Q: The target is the YkuI C-terminal domain-containing protein from Halalkalibacter wakoensis, with this sequence: MESQFTLTNELTTQLKQTMKTISPDDTFDEMIRKVATDCDRYAFRIYVCDAEGFQQSSNAEKSQDNKWVLIEEGRFKNWSWRPYFLENIVRMNIEKRGFLSDLYTDIERDERIRTYSYPITDNLFLFLDIPYNYLFEQEGLL
The starting binder is a 63-residue minibinder: SEEELKKLMEEYNELWEERREIIREVKKINPDDEEGQEKILEKAAKITGKYEKLVKELIEVLR

In silico complex, binder last:
């Protein structure tokens, strides 16, 4: 069985359910806290960007204690330069569903990760960074 | 050098505008236009590759 296929389906299912719990009054930081709770087993970093990559939320990041913290400095970042970003934005606009990227190197950590992208609206997108070791099988793409 | 940096910043601005055009195009694409969808994905992949090269060059200039 394809592990990436299974992970993509699980994330899609979970995020559809989580989005039903998001209130119109929630800030993006409140939204990513709810996503962090529901996706705790999958992700270590969660953030929201517009289509041009300007971050609209803090970063939700797992600390060493496996607790989620919000890092406000993320609000001033642009993620459009990441390998997955433009292509996933394009694919999400075409297919109206979430996409899991191939493995790529996180420049700051020099570690391989994947990013799951999910369309909130036509111009707002959720991103979940997933550690390499979540999938125990090596991908043959990189 | 300042000349190399200026050139790279001009290339950056050009790539930025190309990305904005791709995003605008994809929002207008007809769901039944499979050829158009494929072409815009190819454009996105090319822009991503150019951007990755540009970032590497910028890092070298700024060291």
């Amino acid at each position: 069985m394809e592990s990436q296929f299974t992970l993509t389906n699980e994330l899609t299912t979970q995020l559809k359910q989580t989005m039903k719990t998001i209130s119109p009054d929630d800030t993006f930081d409140e939204m990513i806290r709810k996503v962090a709770t529901d996706c705790d087993r999958y992700a270590f970093r969660i953030y929201v960007c517009d289509a041009e990559g300007f971050q609209q939320s803090s970063n939700a990041e797992k600390s060493q204690d496996n607790k989620w913290v919000l890092i406000e400095e993320g609000r001033f970042k642009n993620w459009s330069w990441r390998p997955y970003f433009l292509e996933n934005i394009v694919r999400m606009n075409i297919e109206k569903r979430g996409f899991l990227s191939d493995l790529y190197t996180d420049i700051e950590r020099d570690e391989r990760i994947r990013t799951y992208s999910y369309p909130i609206t036509d111009n707002l997108f959720l991103f979940l960074d997933i550690p390499y070791n979540y999938l125990f099988e090596q991908e043959g793409l990189l | 050098s300042e000349e190399e940096l200026k050139k790279l910043m001009e290339e950056y601005n050009e790539l930025w505008e190309e990305r904005r055009e791709i995003i605008r195009e994809v929002k207008k694409i007809n769901p039944d236009d499979e050829e158009g969808q494929e072409k815009i994905l190819e454009k996105a992949a090319k822009i991503t590759g150019k951007y990755e090269k540009l970032v590497k060059e910028l890092i070298e200039v700024l060291r």
The structures and the changes in binding discussed here are all computed predictions; none has been measured. The first step is Gln37Leu, in the binder's second helix. Does Gln37Leu hurt the binder's binding?

A: Yes, it is predicted to hurt binding, and by a large margin. In the starting design, the binder's Gln37 lies against the target's Ile94. With leucine there, the model no longer settles on a trustworthy placement, so there are no new contacts to read. Leucine is greasy, and so is Ile94, so simple chemistry would not have flagged this swap. The contacts leave the drop unexplained. The starting design remains the incumbent.

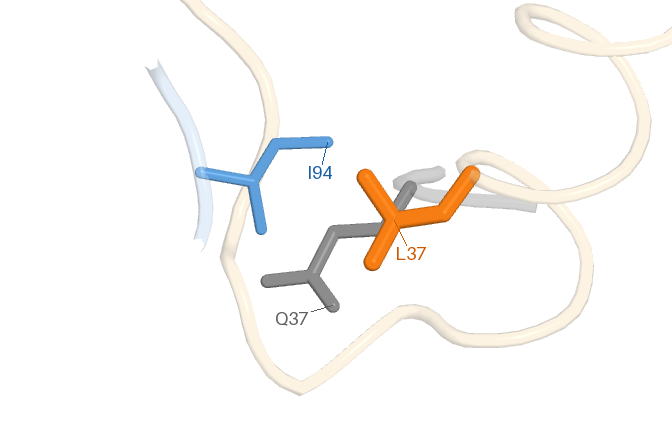
Close-up of Gln37Leu beside the target's Ile94, with the old side chain in gray, the new one in orange and the target's residues in blue. Here and below, any dashes link polar atoms that lie close in one sampled model; the text goes by what most predictions agree on, which may be fewer bonds.

Q: The next step is Tyr51Ile, further along helix 2. If you tried Tyr51Ile in the binder, what outcome for binding would you anticipate?

A: Essentially no change, according to the predictions. Tyr51 rests against the target's Trp81, and isoleucine keeps that contact. The likely reason is that Trp81 offers a broad nonpolar surface, which an aliphatic side chain can cover about as well as an aromatic one. The swap is not carried forward.

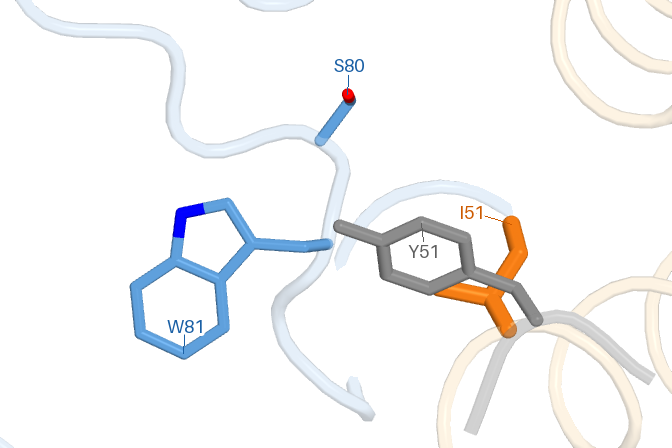
Close-up of Tyr51Ile near the target's Ser80 and Trp81.

Q: Now Ile47Tyr, one helical turn before position 51. What happens to affinity for the target when Ile47Tyr is introduced into the binder?

A: Predicted affinity holds steady. Ile47 touches the target's Leu86, and so does the tyrosine that replaces it. Elsewhere, the binder's Trp16 loses its contact with the target's Glu52, and Thr48 loses its contact with Pro83. Tyrosine is bulkier than isoleucine, but here the extra size seems to find nothing new to hold. The incumbent stays as it was.

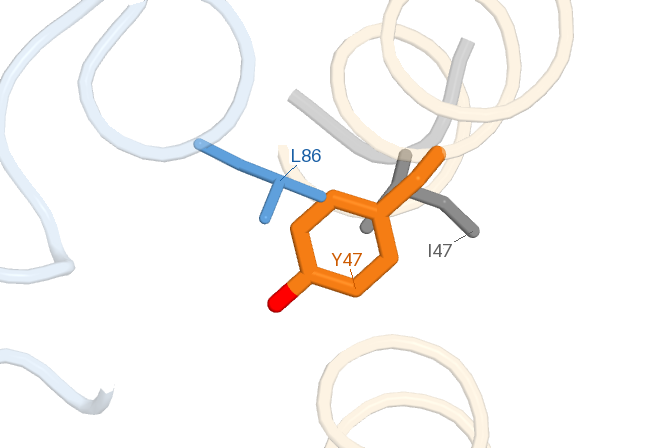
Close-up of Ile47Tyr near the target's Leu86.

Q: This step makes two swaps together, Gln37Leu and Ala45Asn, both in helix 2. Statement: the pair would impair recognition of the target. True?

A: True, recognition is predicted to be impaired, and badly. Gln37 again gives up its place against the target's Ile94, while Ala45 had only a marginal contact with the target's Glu87. As with Gln37Leu alone, no reliable placement comes out of the model. Since that single swap already brings a large loss, it could account for this one, and the effect of Ala45Asn can't be told. Neither swap is kept.

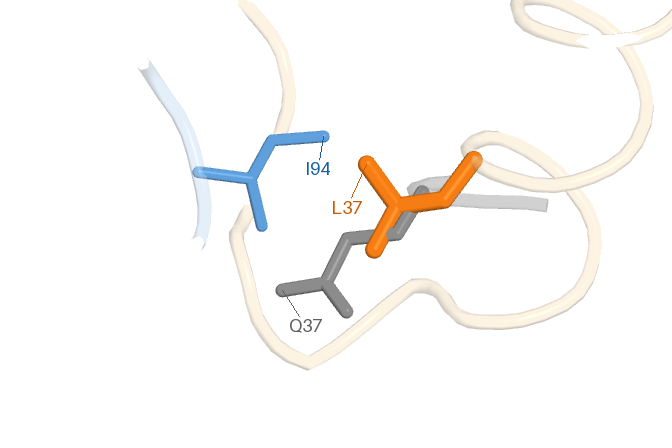
Close-up of Gln37Leu, from the double swap, beside the target's Ile94.

Q: Over to helix 1, with Arg19Tyr. Does the Arg19Tyr variant represent an improvement in binding to the target?

A: Yes, a predicted improvement. Arg19 hydrogen-bonds to the target's Ser80, at both its side chain and its backbone, and lies against Ser80, Trp81 and Leu86. Tyr19 bonds instead to the backbone of the target's Ala51 and rests against Glu52, Ser80 and Leu86. A plausible reason is that tyrosine pairs an aromatic ring, at home beside Leu86, with a hydroxyl that can still hydrogen-bond, and does so without arginine's charge. A few contacts made by other binder residues disappear, but the prediction still favors the swap. Arg19Tyr is carried forward, and the design that holds it is the new incumbent.

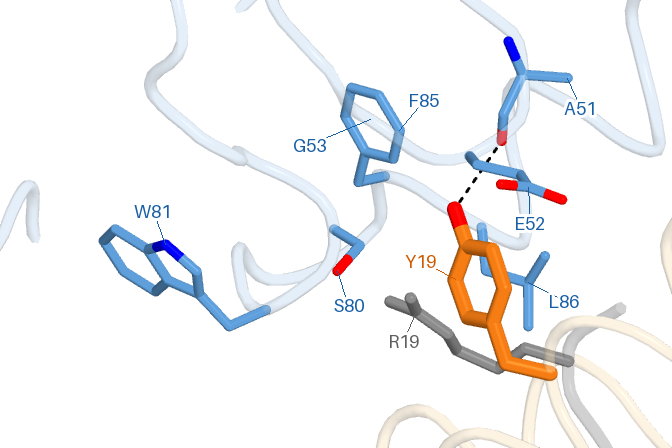
Close-up of Arg19Tyr among the target's Ala51, Glu52, Gly53, Ser80, Trp81, Phe85 and Leu86.

Q: Stay at that position and replace the new tyrosine: Tyr19Met. Tell me whether the Tyr19Met variant gains or loses affinity for the target.

A: It is predicted to lose affinity. Methionine still reaches the target's Glu52, Ser80 and Leu86, so the packing looks much the same. What goes missing is the hydrogen bond to the backbone of Ala51, which methionine's side chain has no hydroxyl to make. That loss, along with the loss of the aromatic ring, probably explains the result. Tyr19 stays.

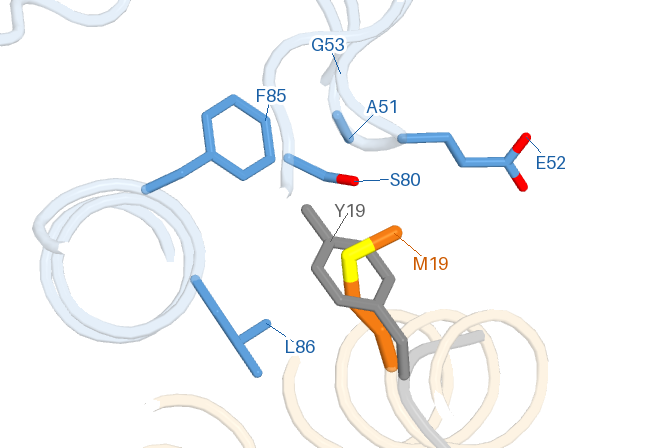
Close-up of Tyr19Met among the target's Ala51, Glu52, Gly53, Ser80, Phe85 and Leu86.

Q: Next, Leu41Tyr in helix 2, made on the incumbent with Tyr19. Does Leu41Tyr hurt the binder's binding?

A: No, predicted binding is essentially unchanged. Leu41 lies against the target's Val90 and Ile94. Tyrosine keeps both, adds Arg91 and forms a hydrogen bond with the target's Glu95. On paper that is a richer set of contacts, yet the prediction gives no credit for it. Perhaps the new bond, likely near water, does little more than replace bonds that water already provided. The swap is not adopted at this step.

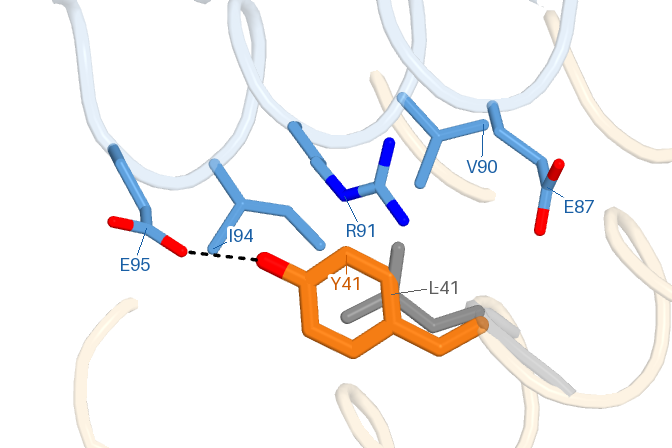
Close-up of Leu41Tyr among the target's Glu87, Val90, Arg91, Ile94 and Glu95.

Q: Back in helix 1, the step is Arg20Tyr. If you tried Arg20Tyr in the binder, what outcome for binding would you anticipate?

A: A decline, by prediction. Arg20 forms a salt bridge with the target's Glu52. Tyrosine stays in touch with Glu52 through a hydrogen bond and some packing, but it has no positive charge to set against the glutamate's negative one, which is the likely cause. Two contacts elsewhere also go: the binder's Lys27 no longer hydrogen-bonds to the target's Asn123, and Leu41 no longer touches Ile94. Arg20 is retained.

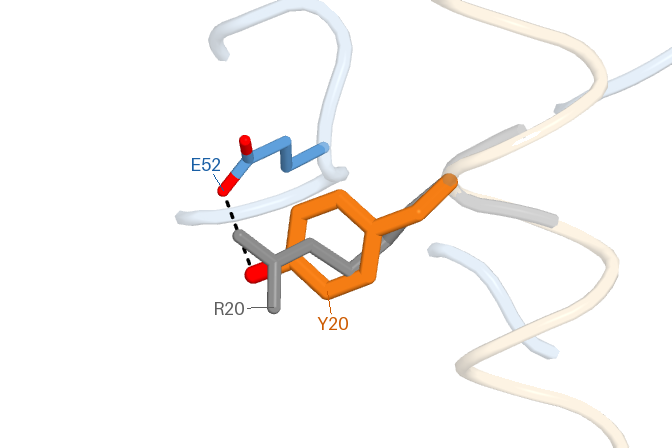
Close-up of Arg20Tyr beside the target's Glu52.

Q: Now a small enlargement in helix 2, Ala44Val. What happens to affinity for the target when Ala44Val is introduced into the binder?

A: Affinity is expected to hold steady. Ala44 touches the target's Leu86 and Glu87, and valine adds Val90 to those. Around it the changes are mixed: the binder's Trp16, Arg20 and Leu41 each pick up a contact, while Ile23 loses its hold on Leu86. The small gain in nonpolar surface may simply be offset by these shifts. The incumbent keeps Ala44.

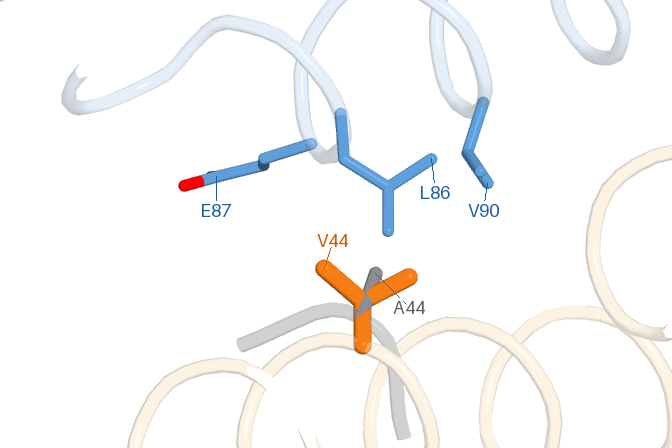
Close-up of Ala44Val near the target's Leu86, Glu87 and Val90.

Q: This step combines Leu41Tyr with Ile47Thr. Statement: the pair would impair recognition of the target. True?

A: Not true; recognition is predicted to improve. Tyr41 again touches the target's Val90, Arg91 and Ile94 and hydrogen-bonds to Glu95, in place of leucine's contacts with Val90 and Ile94. Thr47 keeps Ile47's contact with Leu86. Nearby, the binder's Ala44 gains Val90 and Thr48 gains Glu87, while Ile23 loses Ala51 and Leu86. Leu41Tyr made no difference alone, so the gain may come from threonine or from the two acting together; Ile47Thr has not been tried by itself. Both swaps are carried forward, joining Tyr19 in the new incumbent.

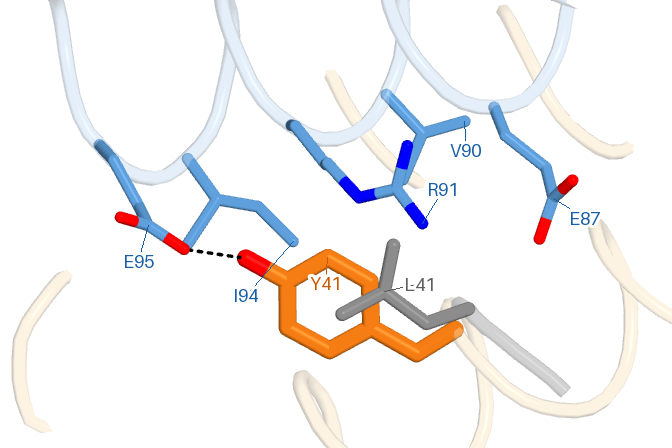
Close-up of Leu41Tyr, from the double swap, among the target's Glu87, Val90, Arg91, Ile94 and Glu95.

Q: Two swaps in helix 1 now: Tyr19Val and Ile22Thr. Does this variant represent an improvement in binding to the target?

A: No, a predicted regression, and a large one. Tyr19 holds the backbone of the target's Ala51 by a hydrogen bond and rests against Glu52, Ser80, Phe85 and Leu86. Val19 keeps only Leu86. Thr22 still touches Leu86, as Ile22 did. Valine is too small and too nonpolar to replace what tyrosine does, which probably contributes, but the pair was tested together, so threonine's share is unknown. Neither swap is kept.

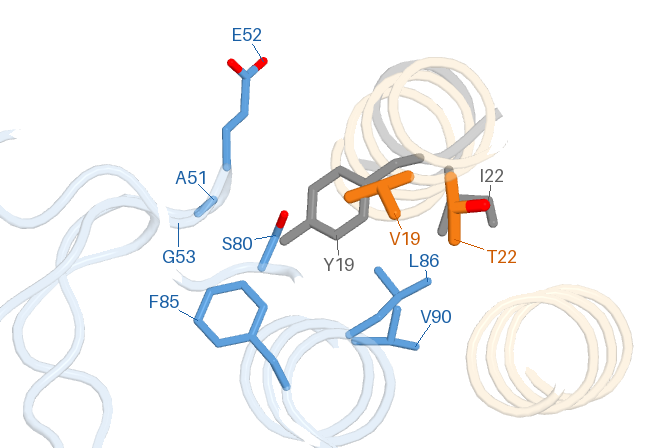
Close-up of Tyr19Val and Ile22Thr among the target's Ala51, Glu52, Gly53, Ser80, Phe85, Leu86 and Val90.

Q: Another pair, this time in helix 2: Tyr41Ala and Ala44Gly. Tell me whether this variant gains or loses affinity for the target.

A: It is predicted to lose affinity, heavily. Tyr41's contacts with the target's Val90, Arg91 and Ile94 and its hydrogen bond to Glu95 shrink to a faint touch on Ile94. At position 44, contacts with Leu86, Glu87 and Val90 dwindle to a trace at Val90. Both swaps remove side-chain bulk, so lost packing is the likely theme, and glycine may also loosen the helix. How the damage divides between them can't be said. The incumbent is unchanged.

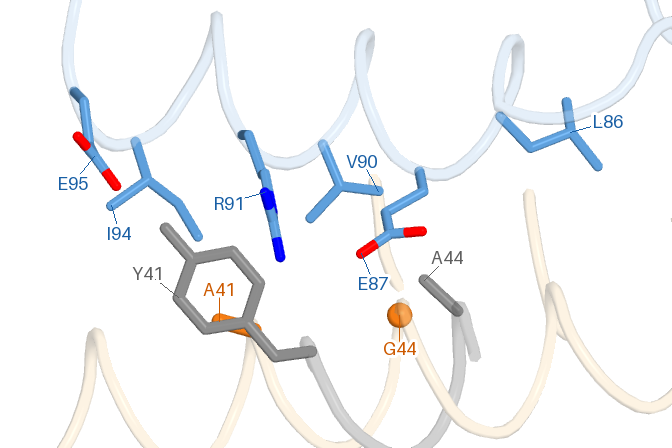
Close-up of Tyr41Ala and Ala44Gly among the target's Leu86, Glu87, Val90, Arg91, Ile94 and Glu95.

Q: Return to position 20 with a different replacement, Arg20His. Does Arg20His hurt the binder's binding?

A: No, predicted binding is essentially unchanged. The salt bridge between Arg20 and the target's Glu52 gives way to a hydrogen bond plus packing against the same residue. Tyrosine made those same contacts here and was predicted to be worse. One difference that could matter is that histidine can carry a positive charge, which suits Glu52, and tyrosine cannot. Arg20 remains in the incumbent.

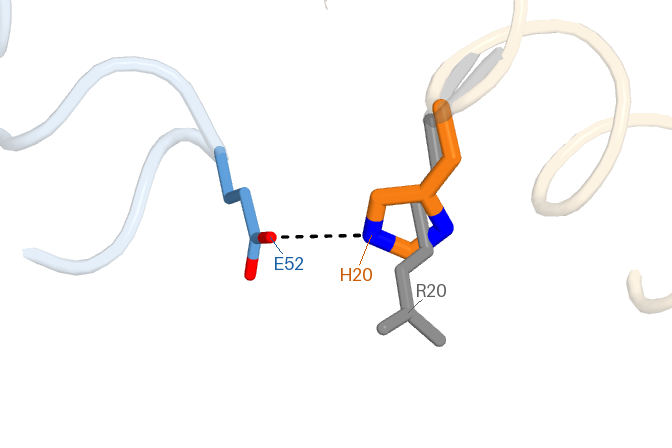
Close-up of Arg20His beside the target's Glu52.

Q: Next is Trp16Tyr, in helix 1. If you tried Trp16Tyr in the binder, what outcome for binding would you anticipate?

A: An improvement, the predictions say. Trp16 lies against the target's Glu52 and Phe54. Tyr16 hydrogen-bonds to the backbone of Glu52 and to Asn78, and rests against Ser80. In addition, the binder's Tyr51 gains a hydrogen bond and packing with Ser80. This stretch of the target is rich in polar groups, so a smaller aromatic residue with a hydroxyl plausibly suits it better than tryptophan. Trp16Tyr is carried forward, and the incumbent now holds Tyr16, Tyr19, Tyr41 and Thr47.

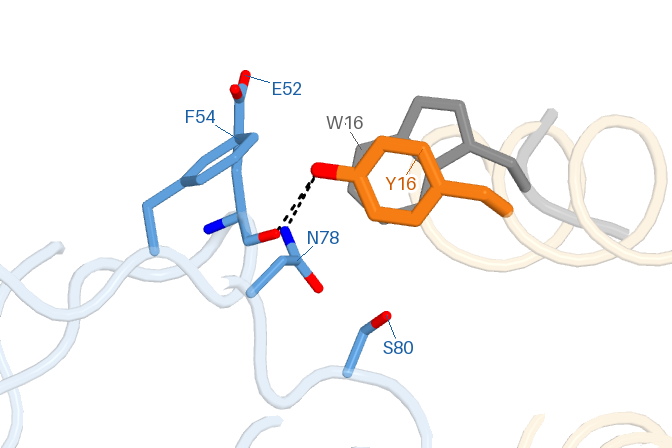
Close-up of Trp16Tyr among the target's Glu52, Phe54, Asn78 and Ser80.

Q: A pair in helix 2: Ile40Leu and Tyr51Phe. What happens to affinity for the target when both are introduced into the binder?

A: Predicted affinity holds steady. Ile40 rests against the target's Val90, and leucine makes only a slight contact there. Phe51 gives up the hydrogen bond and packing with Ser80 but stays against Trp81. The nonpolar contact with Trp81 may be the part of position 51 that counts. Neither swap is adopted.

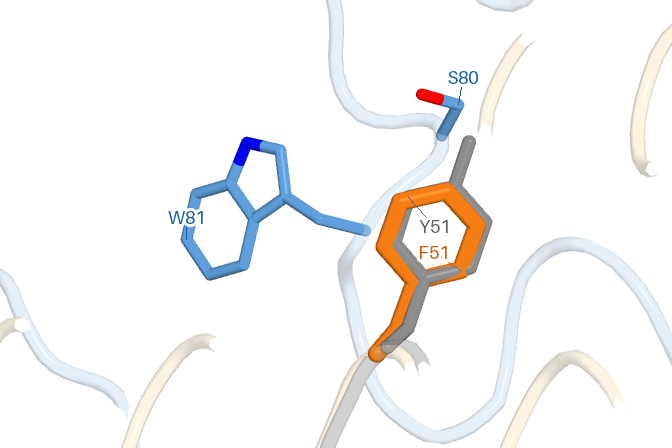
Close-up of Tyr51Phe, from the double swap, near the target's Ser80 and Trp81.

Q: Now Ile22Val in helix 1 with Ile29Leu in the loop between the helices. Statement: the pair would impair recognition of the target. True?

A: Not true; recognition is predicted to stay steady. Val22 keeps Ile22's contact with the target's Leu86, as might be expected from two such similar side chains. Ile29 has no lasting contact with the target, whereas Leu29 touches Ile94, and the binder's Ile23 regains Leu86. These additions bring no predicted benefit. The incumbent stands.

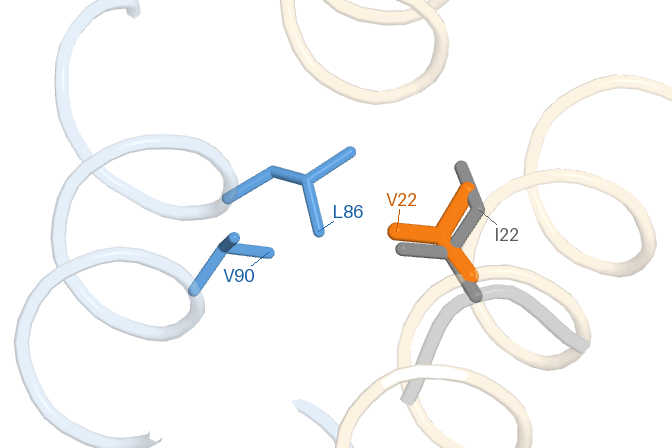
Close-up of Ile22Val, from the double swap, near the target's Leu86 and Val90.

Q: Take Tyr51Phe by itself. Does the Tyr51Phe variant represent an improvement in binding to the target?

A: No; binding is predicted to be neither better nor worse. As in the pair, the contacts with the target's Ser80 go, hydrogen bond included, and the one with Trp81 remains. Removing just the hydroxyl costs nothing noticeable, so that bond appears to add little. Tyr51 stays in the incumbent.

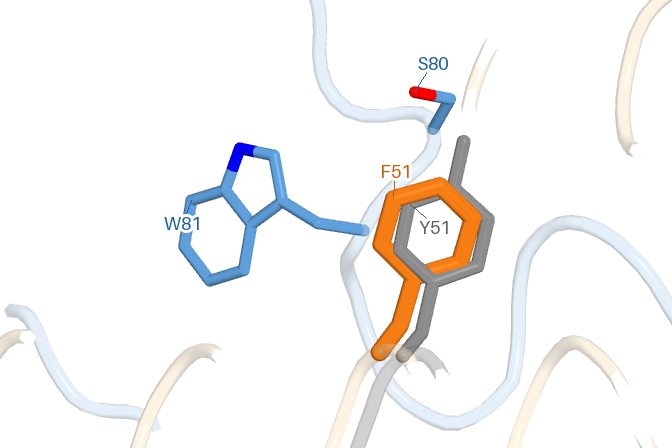
Close-up of Tyr51Phe, made alone, near the target's Ser80 and Trp81.

Q: Ile40Leu comes up again, now with Glu57Lys near the end of helix 2. Tell me whether this variant gains or loses affinity for the target.

A: Neither; affinity is predicted to be unchanged. Leu40 once more has only a slight contact with the target's Val90, where Ile40 sits more firmly. Position 57 has no steady contact with the target as glutamate or as lysine, so even a reversal of charge there has little to act on. Neither swap is kept.

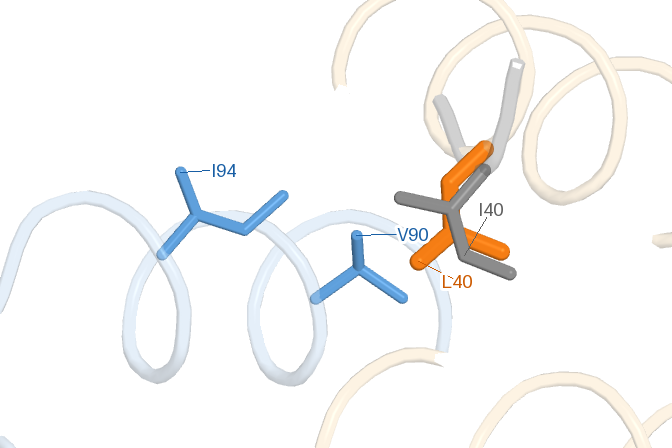
Close-up of Ile40Leu, from the double swap, near the target's Val90 and Ile94.

Q: And Tyr41Met, in helix 2. Does Tyr41Met hurt the binder's binding?

A: No, binding is predicted to be essentially unchanged. Methionine keeps the contacts with the target's Val90, Arg91 and Ile94 and loses only the hydrogen bond to Glu95. Long side chains of either kind seem able to cover this patch, and the bond again looks dispensable. Tyr41 stays.

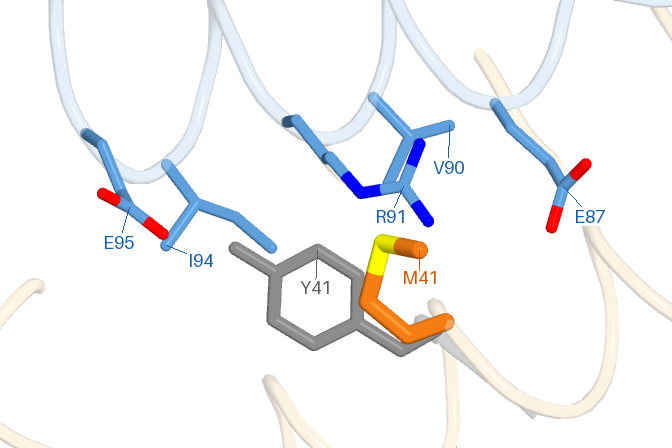
Close-up of Tyr41Met among the target's Glu87, Val90, Arg91, Ile94 and Glu95.

Q: Which design stands as the best overall?

A: The incumbent from the Trp16Tyr step. It differs from the start by Trp16Tyr, Arg19Tyr, Leu41Tyr and Ile47Thr, and is predicted to bind far better than the starting design. Its sequence: SEEELKKLMEEYNELYEEYREIIREVKKINPDDEEGQEKIYEKAAKTTGKYEKLVKELIEVLR

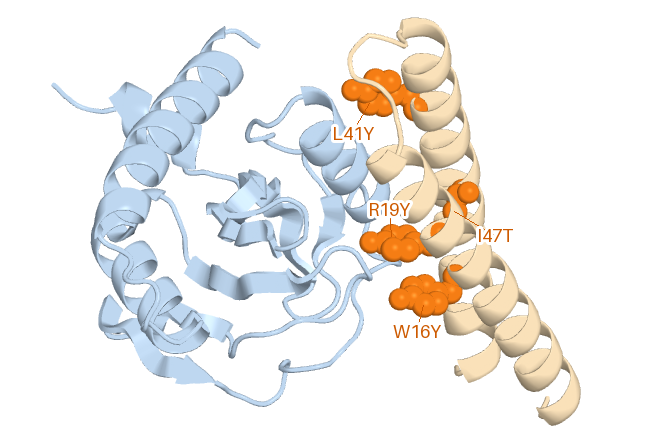
The whole final complex, with the target in pale blue, the binder in pale orange and the side chains that differ from the start shown as orange spheres.

Q: What, then, does this target want from a binder?

A: The predictions favor two helices that cover the target's helical stretch from Phe85 to Glu95 and the loops beside it. In helix 1, positions 16 and 19 matter most, and both favor tyrosine: an aromatic ring with a hydroxyl that can reach the backbone of the target's Glu52 or Ala51. At 19, arginine and methionine are both predicted to be weaker, and valine fared badly in a pair. Position 20 faces Glu52 and favors arginine, with histidine a fair substitute and tyrosine a poor one.

In helix 2, position 41 needs length more than any one chemistry: leucine, tyrosine and methionine come out alike, while alanine there, paired with glycine at 44, goes with a large loss. Position 44 accepts alanine or valine. Threonine at 47 belongs to a winning pair, but its own value is unproven. Position 51 needs a nonpolar surface for Trp81, which tyrosine, phenylalanine and isoleucine all supply. Positions 22 and 40 tolerate close aliphatic relatives, though 40 was tested only in pairs.

What to avoid is leucine at 37, predicted to be much worse both times it appears, for reasons the contacts don't show. Avoid, too, trimming the side chains that cover Leu86, Val90 and Ile94. And don't count hydrogen bonds as if they were all equal: the predictions favor keeping tyrosine at 19, where losing its bond goes with weaker binding, yet show no cost when those at 41 and 51 are lost.